Engineer: The target is a bacterial alpha-ketoglutarate-dependent dioxygenase, AlkB: MLGRLDLPDADVRLQPAWLTAADAAMAFATLHRAIDWENHPVRLFGREHAAPRLSRWFGDAGTAYRYSGIVREPSPWLPPLAALRERLSAELDVEFNSVLANLYRDGRDAMGWHADDEPELGSDPVIASLSLGATRRFVVKHRDGTPRLAVELPAGSLLVMQGRTQANYRHALPRTARPVRPRINLTFRNVATRR

The starting nanobody is: QVQLQESGGGLVQPGGSLRLSCAASGLTFPVYYASWYRQAPGKERELVATTNLIFYSTQYADSVKGRFTISRDNAKNTVSLQMNSLKPEDTAVYYCNLRYYGRYKLEDYWGQGTQVTVSS

This is the structural model for those sequences.
């Protein structure tokens, strides 16, 4: 794991070339085509709006995830996602059992401020975020407002959030007016299994 | 009990061609990378070609680019290296390498090597 970011009371690390450029390009092409992308609405003041991105949830049986009071069953693993899971689990010494795939089609697609702090993730989760396709700006902010940090996430980069990061910080992927090509993000987690 | 067997080496004149094959047996897990390395006398072992068996990308050493082609046959569980326009500088022992990512563990498997000699 290379490059710890300067964020107090957090552990966020970035490895810019976790995949080679060639592997990252092929991974993007493969997954962009293979994933059956869907739009999951977001809720604001009890009203549903189209999310500014497409997504698909994958995971082991029993990793059903609660979102807005609804339990969502994961799709079965696609082989390339399972292979990435095995490599990440070996390298980070974590048994990842799920991945959320997000597609940002252009600069108008985004991810608002949030933390990965759902109860199913437990306390102090290890979150592995692999970026493919276009480089996008990622921002991290302390829940109290400061400090904050921005970092570019190029194709093939791995961002690992661990320690007290989710407890103390929120993160986002802002919109950009700059013309950008599509980006895929793969966020691997260990989700507590039910029964 | 993973075993790798290289074949296809030998003596060839400059400008000639050889095709190396690596047959694997005893595999119980998907392999992530397949690679060919070579080692000339008195030199360090160097990467020649590699392929990602999940995403099918390939990479080559600059010294062999355009002359060598790595390929695979999933049905026969083999990885090959087509070597064209061979030069005396390509003389080396060639090794097949398979890399597997398992639970908490990176595994490398190596063949015993096959000699390639390019001389007049």
């Amino acid at each position: 794991m290379l490059g710890r970011l300067d964020l107090p009371d957090a552990d966020v690390r970035l490895q810019p070339a976790w995949l080679t450029a060639a592997d990252a390009a092929m991974a993007f092409a493969t997954l962009h085509r293979a994933i059956d992308w869907e739009n999951h609405p977001v809720r604001l003041f009890g009203r549903e709006h189209a999310a500014p991105r497409l997504s698909r949830w994958f995971g082991d049986a029993g990793t059903a995830y609660r979102y807005s009071g609804i339990v969502r069953e994961p799709s079965p693993w696609l082989p390339p996602l399972a292979a990435l899971r095995e490599r990440l689990s070996a390298e980070l010494d974590v048994e990842f059992n799920s991945v959320l795939a997000n597609l940002y089609r252009d600069g108008r697609d985004a991810m608002g401020w949030h933390a990965d702090d759902e109860p199913e993730l437990g306390s102090d989760p290890v979150i592995a975020s692999l970026s493919l396709g276009a480089t996008r700006r990622f921002v991290v902010k302390h829940r109290d407002g400061t400090p904050r940090l921005a970092v570019e996430l190029p194709a093939g980069s791995l961002l690992v959030m661990q320690g007290r990061t989710q407890a103390n910080y929120r993160h986002a992927l802002p919109r950009t007016a700059r013309p950008v090509r599509p980006r895929i993000n793969l966020t691997f987690r260990n989700v507590a299994t039910r029964r | 009990q993973v075993q790798l067997q290289e074949s296809g080496g030998g003596l060839v004149q400059p400008g000639g061609s050889l095709r190396l094959s690596c047959a694997a047996s005893g595999l119980t897990f998907p392999v992530y990378y397949a690679s060919w390395y070579r080692q000339a006398p008195g030199k360090e072992r160097e990467l020649v070609a590699t392929t990602n068996l999940i995403f099918y990308s390939t990479q080559y050493a600059d010294s062999v680019k355009g002359r060598f082609t790595i390929s695979r046959d999933n049905a026969k569980n083999t990885v090959s290296l087509q070597m064209n326009s061979l030069k005396p500088e390509d003389t080396a022992v060639y090794y097949c390498n398979l890399r597997y990512y398992g639970r908490y563990k990176l595994e490398d498997y190596w063949g015993q090597g096959t000699q390639v000699t390019v001389s007049s």

How does it sit?

Analyst: Every structure and outcome here comes from modelling, so each is plausible but untested. Numbering runs sequentially along each chain, without an antibody scheme.

The nanobody covers a mostly helical patch. Its Y33, N52 and S57 hydrogen-bond to target D23, and its Q59 to target T20. In CDR2, I54 rests on target P80 and A83, and F55 on M26, A27, P80 and L84. Y32 of CDR1 lies against target A83 and R87. In CDR3, Y101 meets target E86, R87 and E91, while R103 forms a salt bridge with target E95 and Y104 leans on it.

Engineer: What does F55I/Y104F do in the opening round?

Analyst: It is predicted to weaken binding sharply, so the start remains the incumbent. No reliable pose emerges. Isoleucine may not fill the hydrophobic patch that the F55 ring covers, while position 104 loses a hydroxyl near target E95. Either could be responsible.

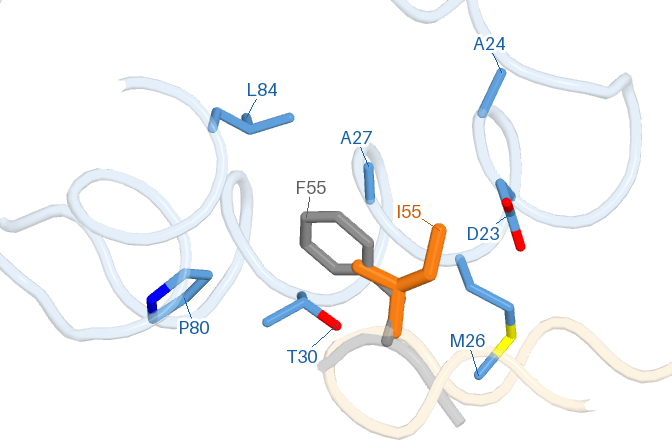
F55I laid onto the earlier design's pose near target M26, A27, P80 and L84, with the old side chain gray, the new one orange and target residues blue. Dashes in these pictures mark polar contacts in a single prediction; the discussion ignores those that don't recur across predictions.

Engineer: And I54Y/G102S?

Analyst: Predicted affinity falls steeply, and the pair is dropped. The model cannot place this variant with confidence. Tyrosine may be too bulky where I54 meets target P80 and A83, or serine may constrain CDR3 where G102 grazes target E86 and A90.

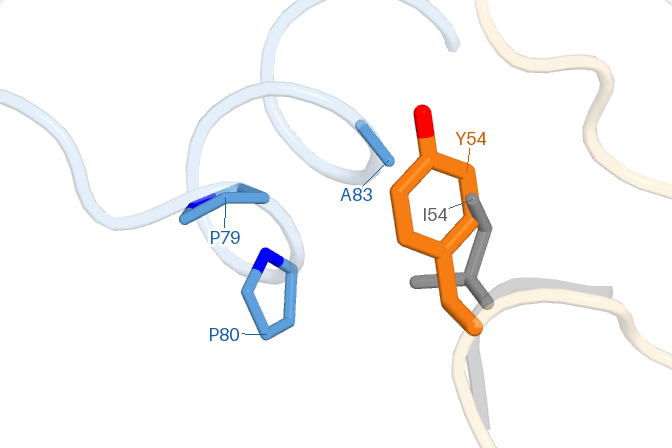
I54Y beside target P79, P80 and A83.

Engineer: How does S57N fare?

Analyst: It is far inferior by the score and is discarded. Binder S57 nestles against target A22 and D23, hydrogen-bonding to the latter, whereas the mutant has no dependable pose. Asparagine can also donate hydrogen bonds, so its size or geometry is the likely problem.

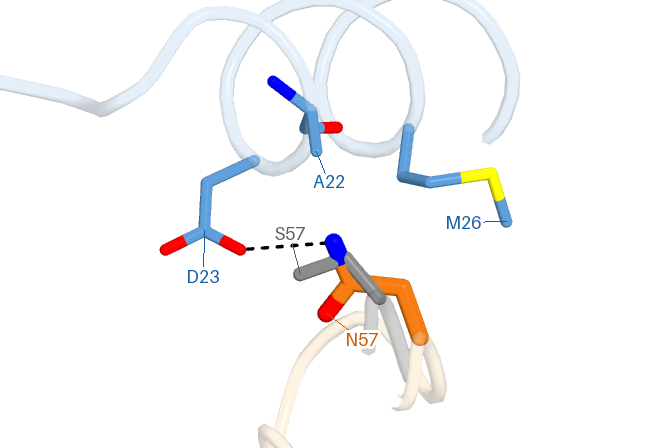
S57N with target A22, D23 and M26.

Engineer: What about F29G/I54V?

Analyst: The score is essentially unchanged, and the incumbent stays. Neither residue at binder position 29 touches the target steadily, and the smaller V54 still reaches target P80 and A83. Binder Y101 gains contact with target A90 and a hydrogen bond to E91, without net benefit.

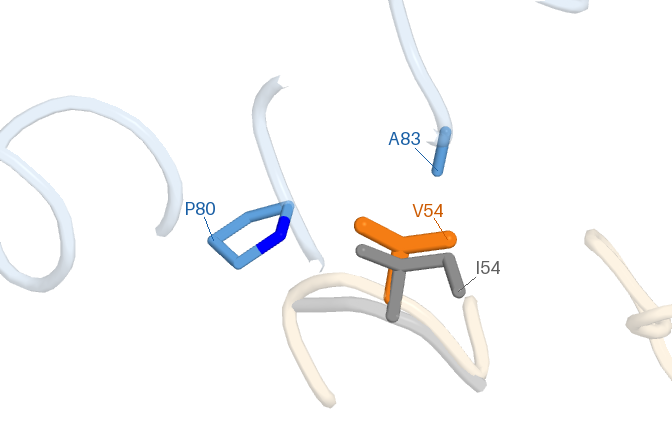
I54V next to target P80 and A83.

Engineer: Next comes Y101F.

Analyst: That is predicted to diminish binding, so tyrosine stays. The binder's ring keeps its contact with target R87 but loses E86 and E91. In this design, the hydroxyl may help seat it among those charged side chains.

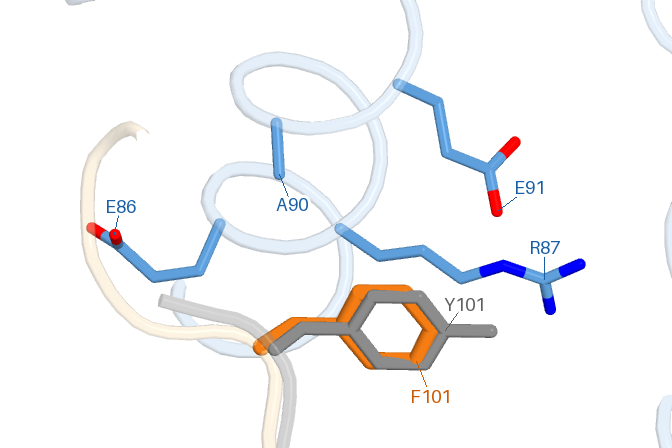
Y101F among target E86, R87, A90 and E91.

Engineer: What happens with Y32F?

Analyst: Predicted affinity rises, making this the incumbent. Binder F32 lies against target A83 and R87 just as tyrosine does, and binder Y101 picks up target A90. The old hydroxyl has no evident hydrogen-bond partner on the target, so removing it may avoid the cost of burying a polar group.

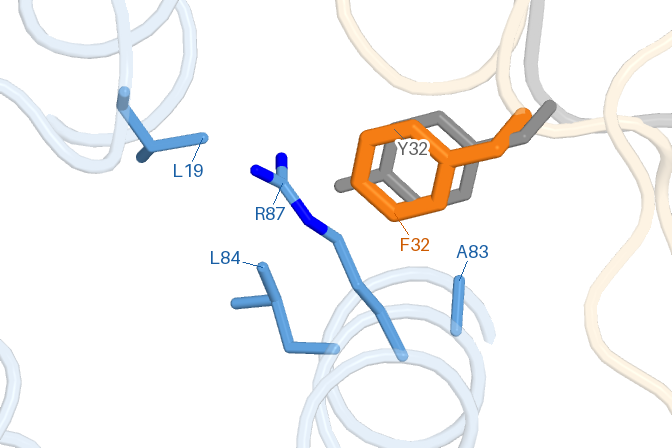
Y32F with target L19, A83, L84 and R87.

Engineer: And G102F/L106I on top of that?

Analyst: The pair is superior by the score, and both mutations carry forward. Binder F102 only brushes target E86, as glycine does. I106 keeps leucine's light touch on target A90 and adds one on E91, while binder F55 now reaches target T30. These contacts explain little. A better-shaped CDR3 is possible, but neither mutation can be credited alone.

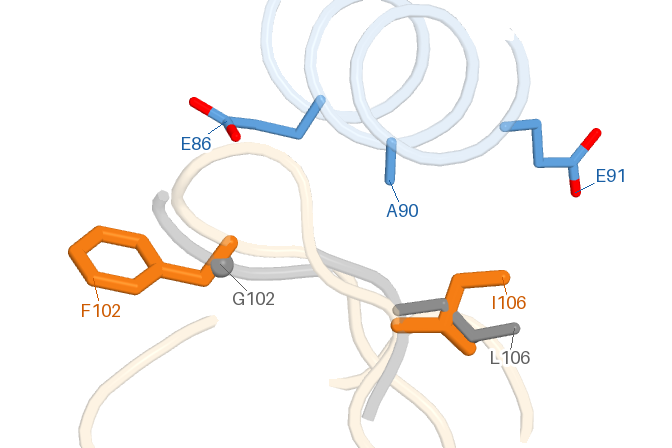
L106I and G102F near target E86, A90 and E91.

Engineer: What does Y104R do?

Analyst: It is predicted to strengthen binding and joins the incumbent. By now, binder Y104 lies along target S89, V94 and E95, hydrogen-bonding to E95. Arginine gives up that bond but keeps all three neighbours and adds a salt bridge with target D93. A long, positive side chain seems well matched to this acidic loop.

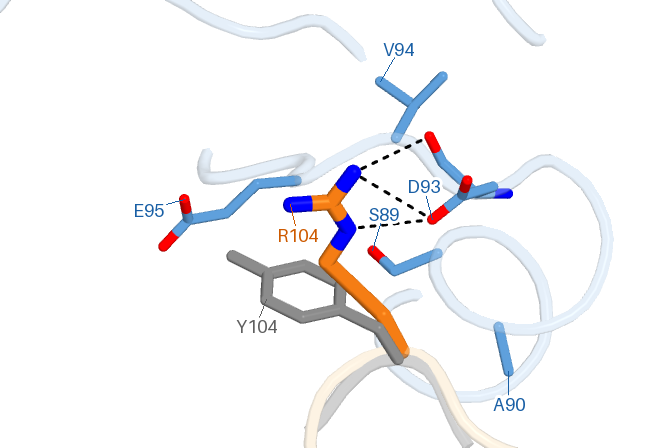
Y104R beside target S89, A90, D93, V94 and E95.

Engineer: How about F29G/Y100E?

Analyst: Predicted affinity holds level, and neither is kept. Binder F29 touches target E86 in the incumbent, and glycine loses that contact. Position 100 has no lasting target contact with either side chain. The hydrogen bond from binder Q59 to target T20 also disappears, suggesting that both lost contacts are peripheral.

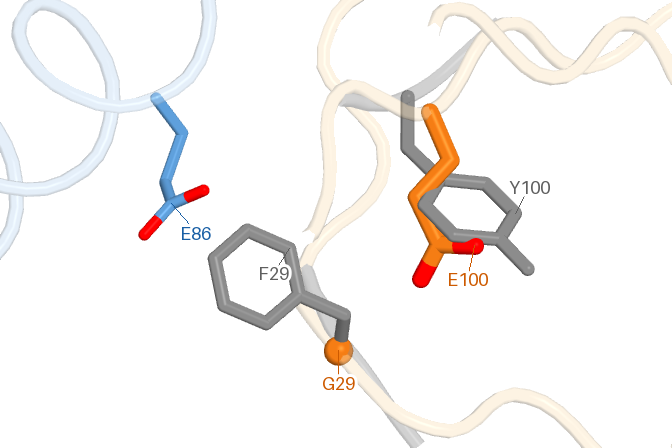
F29G and Y100E, with target E86.

Engineer: Then Y56G/E107Y?

Analyst: This pair is predicted to boost binding and becomes the incumbent. Binder Y56 only skims target M26, glycine has no steady contact, and position 107 has none before or after. Binder F29 even loses target E86, so contacts do not account for the gain. Glycine might ease the CDR2 turn, or removing a negative charge might suit this acidic surface, but the effects are not separated.

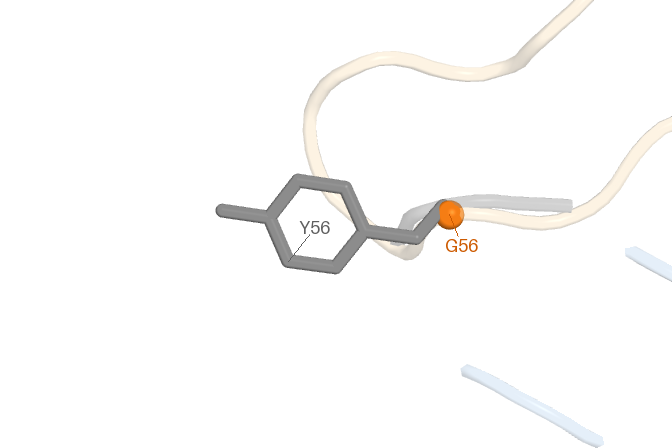
Y56G, with no target residue close enough to be drawn.

Engineer: What comes of S57D/Y101F?

Analyst: Predicted affinity falls, and the incumbent stands. Binder S57 touches target A22, D23 and M26 and hydrogen-bonds to D23. Aspartate keeps only A22 and puts a negative charge close to D23. F101 retains tyrosine's contacts with target E86, R87 and A90, so repulsion at position 57 is the likelier cause.

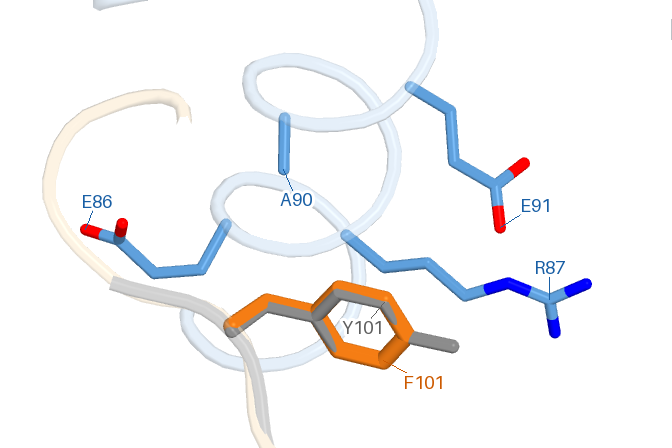
Y101F with target E86, R87, A90 and E91.

Engineer: And I54V/K105R?

Analyst: The two leave the score about where it is and are not adopted. Valine again preserves binder position 54's contact with target P80 and A83. At binder position 105, arginine keeps lysine's charge and its glancing contact with target A90.

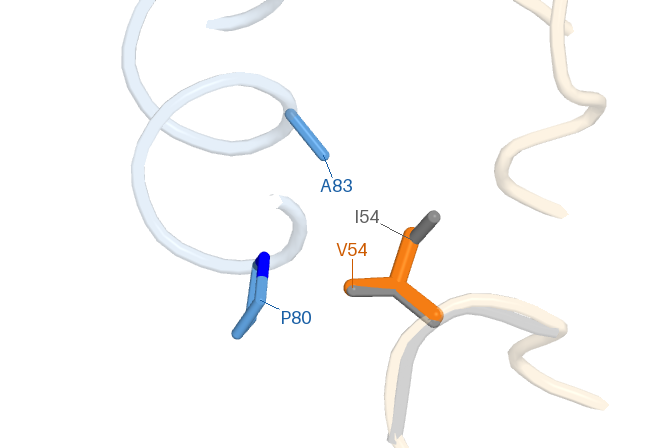
I54V against target P80 and A83.

Engineer: What about K105R alone?

Analyst: No real change in binding is predicted, so lysine stays. Both side chains just graze target A90, which offers no charge to pair with. This also suggests that I54V is neutral by itself in the previous round.

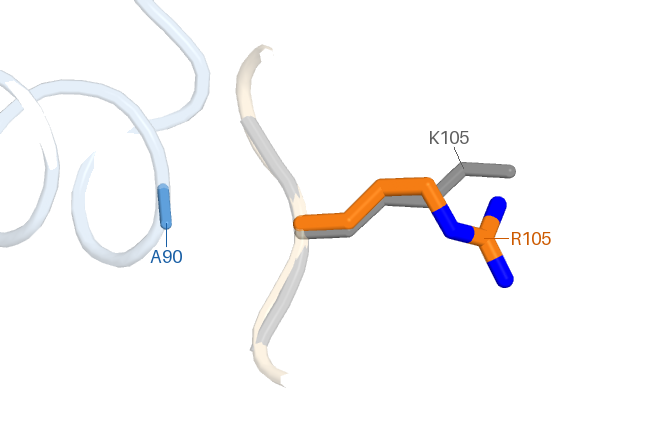
K105R near target A90.

Engineer: How does Y101F alone fare on this incumbent?

Analyst: It ties by the score, and tyrosine is retained. Both rings rest on target E86, R87 and A90. Unlike in the starting design, removing the hydroxyl costs no contacts, so its value appears to depend on the surrounding residues. That also points to S57D as the harmful half of S57D/Y101F.

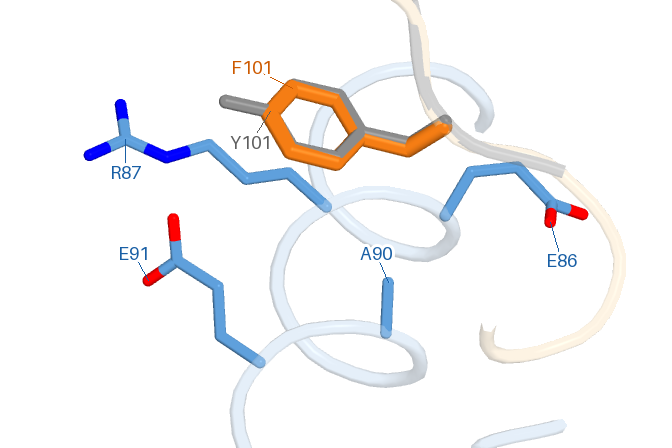
Y101F alongside target E86, R87, A90 and E91.

Engineer: And Y33G/F55L?

Analyst: It is predicted to diminish binding drastically and is rejected. No trustworthy pose remains. Glycine cannot make binder Y33's hydrogen bonds to target D23 and R87, and leucine may cover target M26, A27, T30, P80 and L84 less well than the F55 ring. The loss cannot be assigned to either alone.

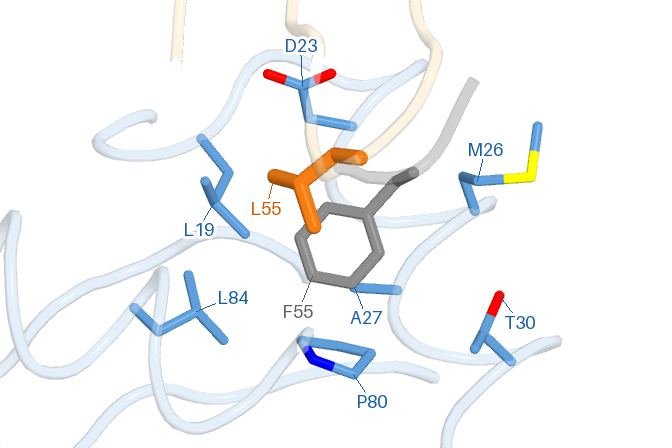
F55L amid target L19, D23, M26, A27, T30, P80 and L84.

Engineer: Which design comes out best overall?

Analyst: The one carrying Y32F/Y56G/G102F/Y104R/L106I/E107Y. It is far superior to the start by the score, and its interface is modelled with confidence.

Its sequence is: QVQLQESGGGLVQPGGSLRLSCAASGLTFPVFYASWYRQAPGKERELVATTNLIFGSTQYADSVKGRFTISRDNAKNTVSLQMNSLKPEDTAVYYCNLRYYFRRKIYDYWGQGTQVTVSS

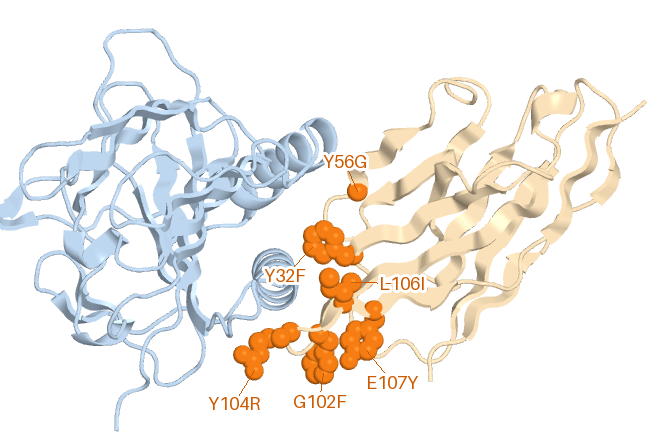
The whole final complex, with the target pale blue, the binder pale orange and side chains that differ from the start as orange spheres.

Engineer: So what does this target want from a binder?

Analyst: The predictions favor hydrogen-bond donors around target D23, supplied by binder Y33, N52 and a small, neutral S57. Beside them belongs a hydrophobic group: F32 on target A83, L84 and R87, isoleucine or valine at 54 on P80 and A83, and F55 spanning M26, A27, T30, P80 and L84.

In CDR3, they favor an aromatic ring at 101 over target E86, R87 and A90, with tyrosine the safer choice across designs. Binder R103 adds a backbone hydrogen bond to target E86, and R104 supplies a positive charge for target D93. G56, F102, I106 and Y107 help as pairs, for reasons that remain uncertain.

The clearest things to avoid are asparagine or aspartate at binder position 57. Replacing F55 with an aliphatic residue, stripping Y33 or enlarging I54 also looks risky, though each appears only alongside another mutation.